# Editing a minibinder for phosphoenolpyruvate guanylyltransferase

The target is phosphoenolpyruvate guanylyltransferase from a Chloroflexota bacterium.

Target sequence: MTLAIVVPVKSPKRAKQRLDSVMSEPERSRLATAMARDVFAVVAKFDEAARFVVSDDPDVLAEGRQFGLEPVEDRAGQGQSAAVGQGFTLAWERGFPVALTIPGDVPGITISELRRFSDYRREIEVLLAPDRGRIGTNGLRLAPPHAISLAFGEDSFNLHRAAAARANRSFAVLEVEGLRYDLDTPDDVVAFIRLGRETATLELLRELNVLDRVLAATPPHA

Starting binder: MTFEERIRNANSMNEFLDLLTETLKNYPEFLARVRGDSEDARRELREFQRLFEALREQVARLKAMQ

Structure prediction before any mutation:
């Protein structure tokens, strides 16, 4: 195996706070769990890669294990960059020349898209798949796994591009449709419904009538 | 064509969802503009409420056609 795939997943217990206007806290936890399961199911199909789940939540680790991902405890608990960095360091220590990460909240990803992201221009040292707004990073493939410093979060598209330039690494962007749809805000949820990919996440959004809730949400009082 | 007219003329669920996404993306800036209690802020809020009413009416029509 020449590839390690790292999926960082936060605890679903306080997930998706920006959806509090349309989903209760237990419902947001269910959503985060459904999204992670959709990502795990796809990553598990990539059986020619080593596949890791990194989390500080033992229930998330157990769930990933049931799908066939190797659990890695996020002992630092210091955000996405630290969690992915821990997984990429492990990948390098195990002799993987390439590491790839996607987050647990891109439930529309498909196996064909993940394979395309993995296989695209293998000579490129830093390959980035942006979010829908081209501000963030929803896929990052590094060769070697330590090719750049990680800077997930606000403006991470530009931060990762700048890190590649500072480290004198080749850099490319690949638009991957399923990776454009991370769910954080109500407009992200509507955009994901519009995408229409049959997933446990879409089934849950239908079960809870989230579209109707978005439409019933009146702007704050006059 | 006004934005409300675009909503009422959306003849597919996909076109409707695109308009709803556009509406929701601007929601935080809208909240900042209507936070005061001036007549202009109240007028904007009523217009926005009317927009959501149009969205609700149009989605009901589209669902009935499926």
């Amino acid at each position: 195996m020449t590839l390690a795939i790292v999926v960082p997943v936060k605890s679903p217990k306080r997930a998706k706070q920006r959806l509090d206007s349309v989903m209760s806290e237990p419902e947001r936890s269910r959503l985060a769990t459904a999204m992670a399961r959709d990502v795990f199911a796809v990553v598990a199909k990539f059986d020619e890669a080593a596949r890791f789940v990194v989390s500080d939540d033992p229930d998330v680790l157990a769930e990933g294990r049931q799908f066939g991902l190797e659990p890695v405890e996020d002992r630092a608990g210091q955000g996405q960059s630290a969690a992915v960095g821990q997984g990429f360091t492990l990948a390098w220590e195990r002799g993987f020349p390439v590491a790839l990460t996607i987050p647990g909240d891109v439930p529309g990803i498909t196996i064909s898209e993940l394979r395309r992201f993995s296989d695209y221009r293998r000579e490129i040292e830093v390959l980035l798949a942006p979010d829908r707004g081209r501000i963030g990073t929803n896929g990052l493939r590094l060769a070697p796994p330590h090719a750049i410093s990680l800077a997930f979060g606000e403006d991470s598209f530009n931060l990762h591009r700048a890190a590649a330039a500072r480290a004198n690494r080749s850099f490319a962007v690949l638009e991957v449709e399923g990776l454009r749809y991370d769910l954080d805000t109500p407009d992200d949820v509507v955009a994901f419904i519009r995408l229409g990919r049959e997933t446990a996440t879409l089934e849950l959004l239908r079960e809870l009538n989230v579209l109707d809730r978005v439409l019933a949400a009146t702007p704050p009082h006059a | 064509m006004t934005f409300e007219e675009r909503i009422r003329n959306a003849n597919s669920m996909n076109e409707f969802l695109d308009l709803l996404t556009e509406t929701l993306k601007n929601y935080p800036e809208f909240l900042a503009r209507v936070r005061g209690d001036s007549e202009d802020a109240r007028r904007e809020l009523r217009e926005f409420q009317r927009l959501f009413e149009a969205l609700r009416e149009q989605v009901a029509r589209l669902k009935a056609m499926q």

Nothing here is measured in a lab: the structures are computed, and each outcome is judged from the predicted interface.

## 1. R56L

The binder's Arg56, in helix 3, rests against the target's Leu215 and hydrogen-bonds to its backbone. Is the R56L variant predicted to be a poorer binder than the start?

Yes, far poorer. It cannot be placed reliably on the target. Leucine's side chain cannot donate a hydrogen bond, so that backbone link probably matters.

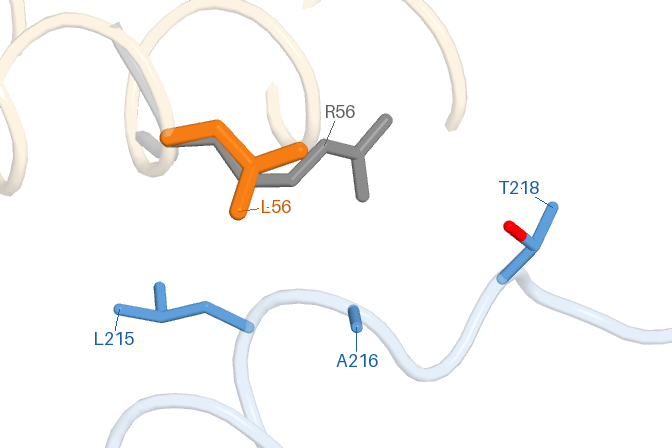
R56L overlaid on the earlier pose, with the old side chain gray, the new one orange, and target residues Leu215, Ala216 and Thr218 blue. The close-ups each come from a single predicted structure, whose polar contacts are dashed; the description keeps to bonds found in a majority of the models.

## 2. L24Y

In helix 2, Leu24 touches the target's Pro186, Asp187, Val190 and Val214. What affinity change should we expect from L24Y?

A large predicted decrease. No convincing complex emerges, perhaps because tyrosine's rigid ring is too bulky here.

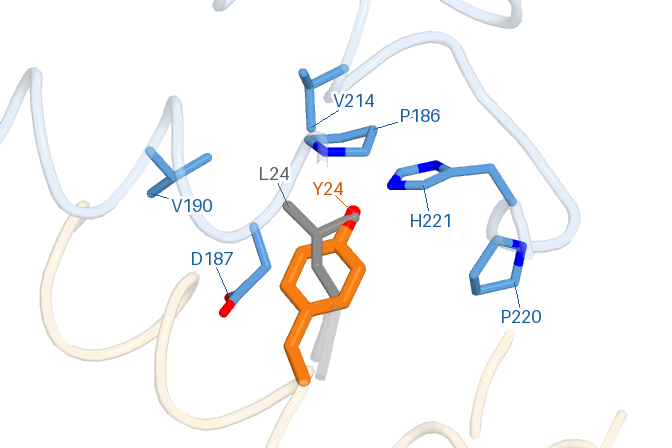
L24Y among target residues including Pro186, Asp187, Val190 and Val214.

## 3. F16M

Phe16, also in helix 2, leans on the target's Leu215. True or false: F16M would cost some binding.

True, predicted binding falls. Met16 makes no lasting contact, and the binder's Leu20 loses target Val214, although its Phe52 reaches Leu215. The ring probably covers Leu215 better than a flexible chain does.

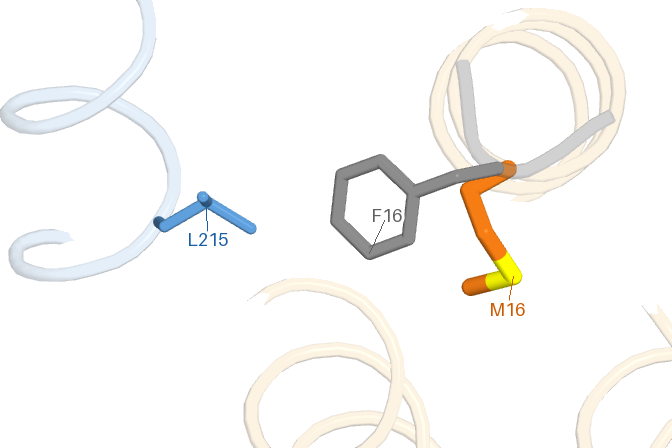
F16M beside the target's Leu215.

## 4. L20Y+L24M+K25D

Along helix 2, Leu20 meets target Val190, Val214 and Leu215, and Leu24 shares both valines. Lys25 touches target Asp187, near the like-charged Arg132. Does L20Y+L24M+K25D make a poorer binder?

Yes, a much poorer one in the prediction, with no dependable pose. Tyr20 may crowd the hydrophobic patch and Asp25 may repel Asp187, but the edits cannot be separated.

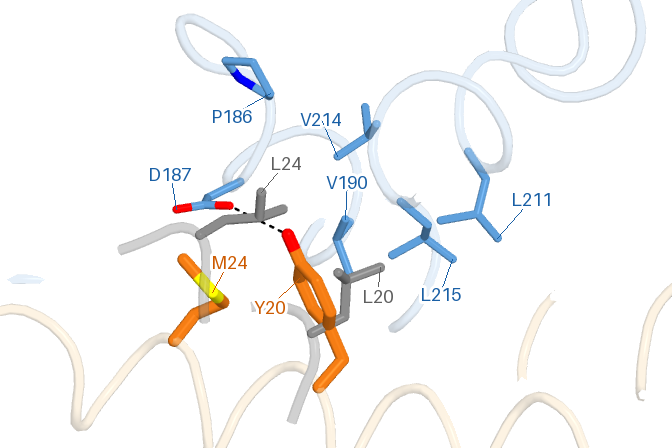
L20Y+L24M with target residues including Val190, Val214 and Leu215.

## 5. D18G+T21V+K25H

On the same helix, Asp18 forms a salt bridge with target Arg194. Thr21 grazes target Arg132, Val190, Ala191 and Asp187, the last of which Lys25 also touches. What happens to affinity with D18G+T21V+K25H?

It is predicted to drop sharply, and the binder's placement becomes uncertain. Glycine gives up the bridge and tends to loosen helices, making it a plausible culprit, though the other edits may contribute.

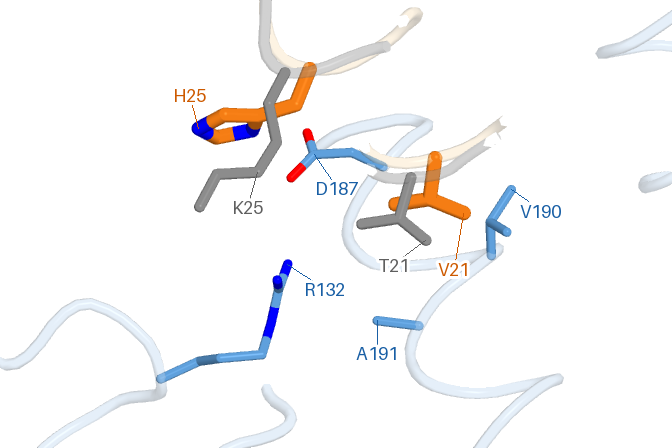
T21V+K25H overlaid on the earlier pose, near target Arg132, Asp187, Val190 and Ala191.

## 6. Q49F

Gln49, in helix 3, only brushes the target's Thr218 and Pro219. True or false: Q49F would weaken binding.

True, and the computed loss is large. There is no trustworthy pose, and such faint original contacts do not explain the result. A bulky ring might obstruct the target's C-terminal tail.

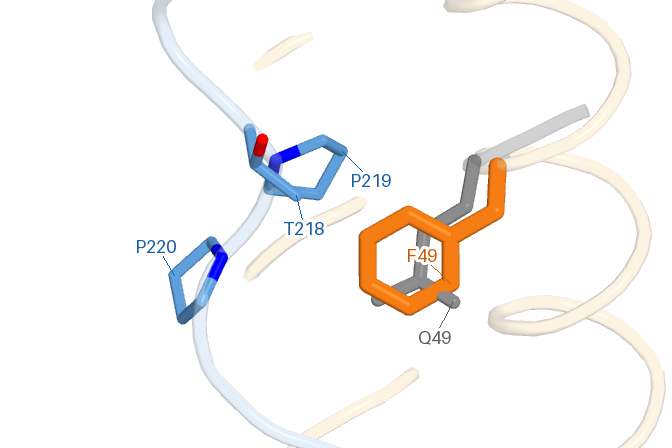
Q49F overlaid on the earlier pose, beside target Thr218, Pro219 and Pro220.

## 7. T21K

The binder's Thr21 lies just within reach of target Arg132, Asp187, Val190 and Ala191. Is the T21K variant a poorer binder?

Yes, it is predicted to be far poorer, and its position is unresolved. Lysine could in principle pair with Asp187, but crowding or repulsion from nearby target arginines may outweigh that.

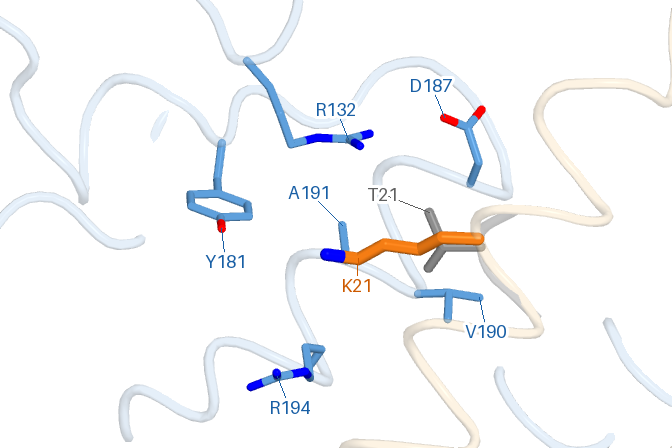
T21K overlaid on the earlier pose, among target residues including Arg132, Asp187 and Arg194.

## 8. V59Y

Val59, in helix 3, touches the target's Leu215. What is the expected affinity change for V59Y?

A predicted increase, and this variant becomes the best design so far. Tyr59 keeps Leu215, reaches target Leu211 and hydrogen-bonds to target Asp212, while the binder's Lys63 loses its salt bridge to that aspartate. A ring with a polar tip seems well suited to two leucines bordered by an acid.

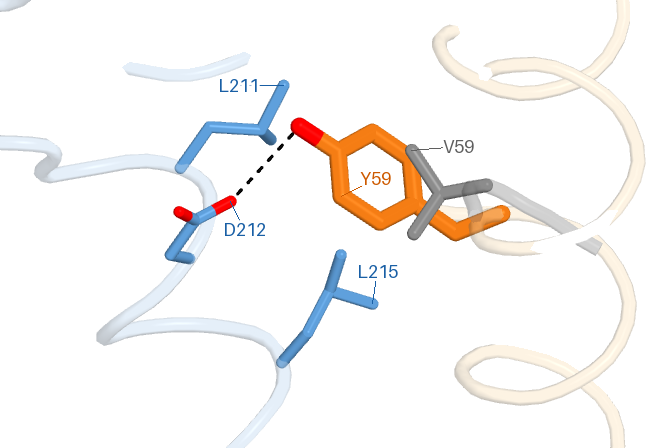
V59Y with the target's Leu211, Asp212 and Leu215.

## 9. L17P+L45I+F48I

Leu17 in helix 2 sits against target Val190, Arg194 and Leu211. In helix 3, Leu45 lines the target's tail from Pro219 to Ala222, and Phe48 touches Pro219. True or false: adding L17P+L45I+F48I would cost binding.

True, much of the predicted binding is lost, and no reliable arrangement remains. Proline is the likeliest cause, since it disrupts helices and lacks leucine's reach, but it is not tested alone.

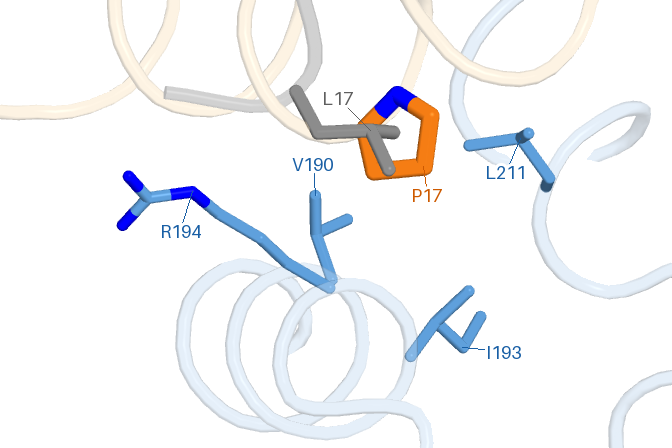
L17P near the target's Val190, Ile193, Arg194 and Leu211.

## 10. L20F

The binder's Leu20 nestles among target Val190, Val214 and Leu215. Does the L20F variant bind more poorly than the best design so far?

Yes, the prediction is weaker. Yet Phe20 keeps those partners and adds target Leu211. Elsewhere in the binder, Lys63 regains its bridge and Leu24 loses target Pro186. These contacts give no clear explanation, though the ring may strain the fit.

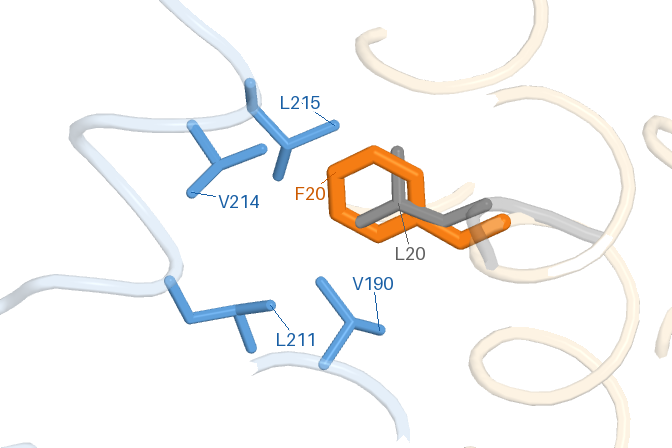
L20F among the target's Val190, Leu211, Val214 and Leu215.

## 11. T21L+F48V+K63H

In the best design so far, Thr21 touches target Asp187, Phe48 meets target Pro219, and Lys63 skims target Asp212. How should affinity change with T21L+F48V+K63H?

The predicted change is negligible, and the edits are not kept. Leu21 adds target Val190 and Ala191, but binder leucines 17, 20 and 24 each lose some packing, which may cancel the gain. Position 21 apparently accepts an uncharged leucine more readily than lysine.

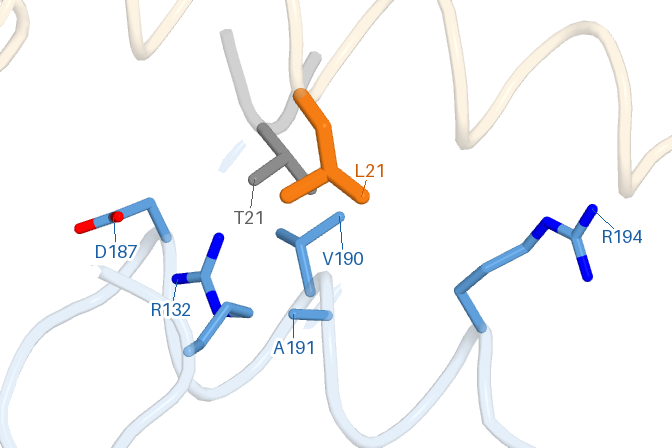
T21L with target residues including Asp187, Val190 and Ala191.

## 12. P28R+L45V+F48Y

Pro28, in helix 2, has no consistent target contact, while Leu45 and Phe48 lie against the target's tail. True or false: P28R+L45V+F48Y would sacrifice binding.

False; predicted binding rises greatly, and all three edits are carried forward. Arg28 touches target Thr185 and forms a salt bridge with Asp187, despite the target's Arg18 nearby. Val45 keeps only target Ala222, Tyr48 has no stable contact, and the binder's Lys25 is no longer close to target Arg132. The new bridge is a plausible reason, but no variant isolates it.

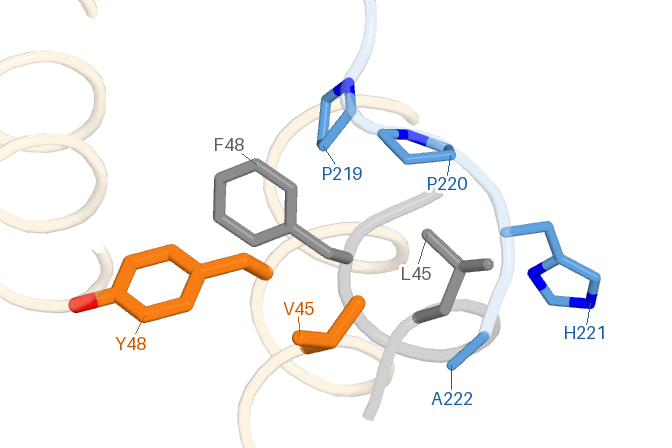
L45V+F48Y beside the target's Pro219, Pro220, His221 and Ala222.

## 13. N14D

Asn14, in helix 2, meets target Arg194 through packing and a backbone hydrogen bond. Is the N14D variant a poorer binder than the best design so far?

No, it is modelled as equivalent, and Asn14 stays. Asp14 preserves both contacts and adds a salt bridge to Arg194. Perhaps this adds little because the binder's Asp18 already pairs with that arginine.

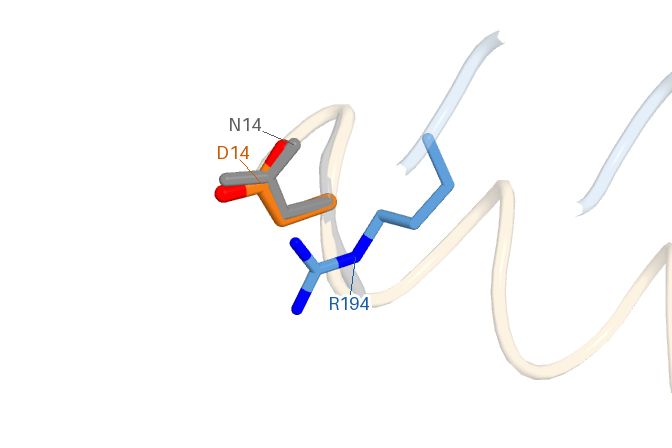
N14D beside the target's Arg194.

## 14. N9R

Asn9, in helix 1, has no regular partner on the target. What affinity change is expected from N9R?

None to speak of in the prediction, so the edit is dropped. Arg9 finds no partner either, presumably lying too far from the interface.

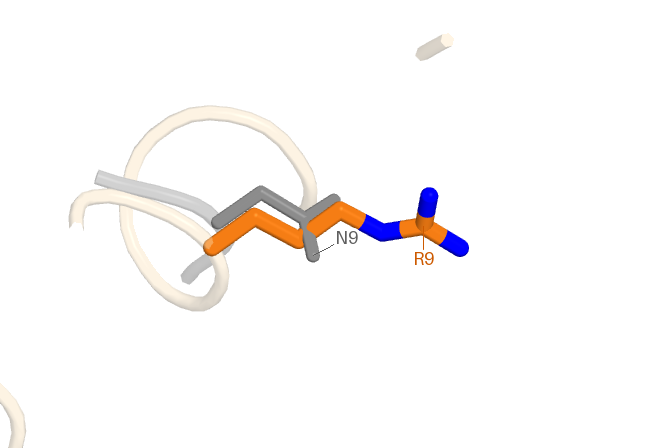
N9R, with no target residue near enough to draw.

## 15. N14D+Y48F+Q49E

The binder's Asn14 holds target Arg194, Tyr48 has no firm contact, and Gln49 now touches target His221. True or false: N14D+Y48F+Q49E would cost binding.

False; predicted binding is retained, though the edits are not adopted. Asp14 again bridges to Arg194, Phe48 stays unengaged, and Glu49 meets target Pro219 and Ala222. Position 49 may tolerate a flexible polar chain better than a ring, although step 6 uses a different background.

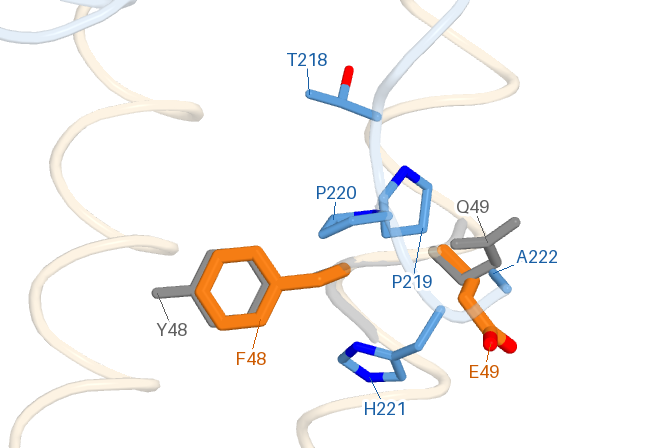
Y48F+Q49E beside target residues Thr218 through Ala222.

## 16. L24F

The binder's Leu24 now contacts target Asp187, Val190 and Val214. Is the L24F variant a poorer binder?

Yes, far poorer by prediction, so leucine stays. Phe24 trades Val190 for target Pro220. The binder's Leu17 also loses Val190, and its Thr21 and Lys25 lose Asp187, despite new contacts on helix 3. Together with step 2, this suggests that a ring here unseats helix 2.

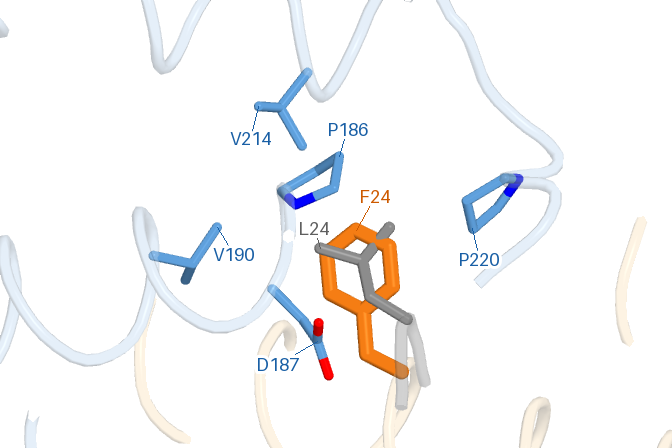
L24F among target residues including Asp187, Val190, Val214 and Pro220.

## What the target wants

The best design overall carries P28R+L45V+F48Y+Y59 in place of Val59 (V59Y), has a confidently modelled interface, and is predicted to bind far better than the start.

Final binder: MTFEERIRNANSMNEFLDLLTETLKNYREFLARVRGDSEDARREVREYQRLFEALREQYARLKAMQ

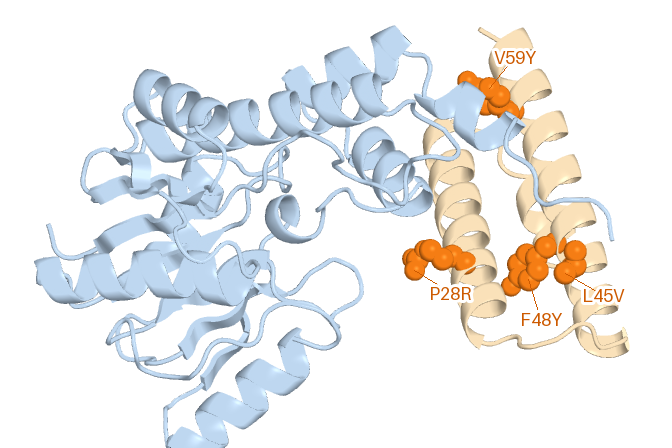
The final complex, with the target pale blue, the binder pale orange, and side chains that differ from the start as orange spheres.

The predictions favor a hydrophobic face on helix 2, with Phe16 and leucines 17, 20 and 24 covering the target's Val190, Leu211, Val214 and Leu215. Charged residues flank that face: Asp18 pairs with target Arg194, and Arg28, supported only as part of a combined edit, pairs with target Asp187.

On helix 3, they favor side chains that both pack and hydrogen-bond, namely Arg56 at target Leu215 and Tyr59 across target Leu211, Asp212 and Leu215. Extensive packing from binder positions 45 and 48 appears dispensable.

They disfavor aromatic rings at binder positions 20, 24 and 49, methionine at 16, lysine at 21, leucine at 56, and probably helix breakers at 17 and 18. Extra contacts alone do not ensure better predicted binding; they seem to help most when the central leucines stay well seated.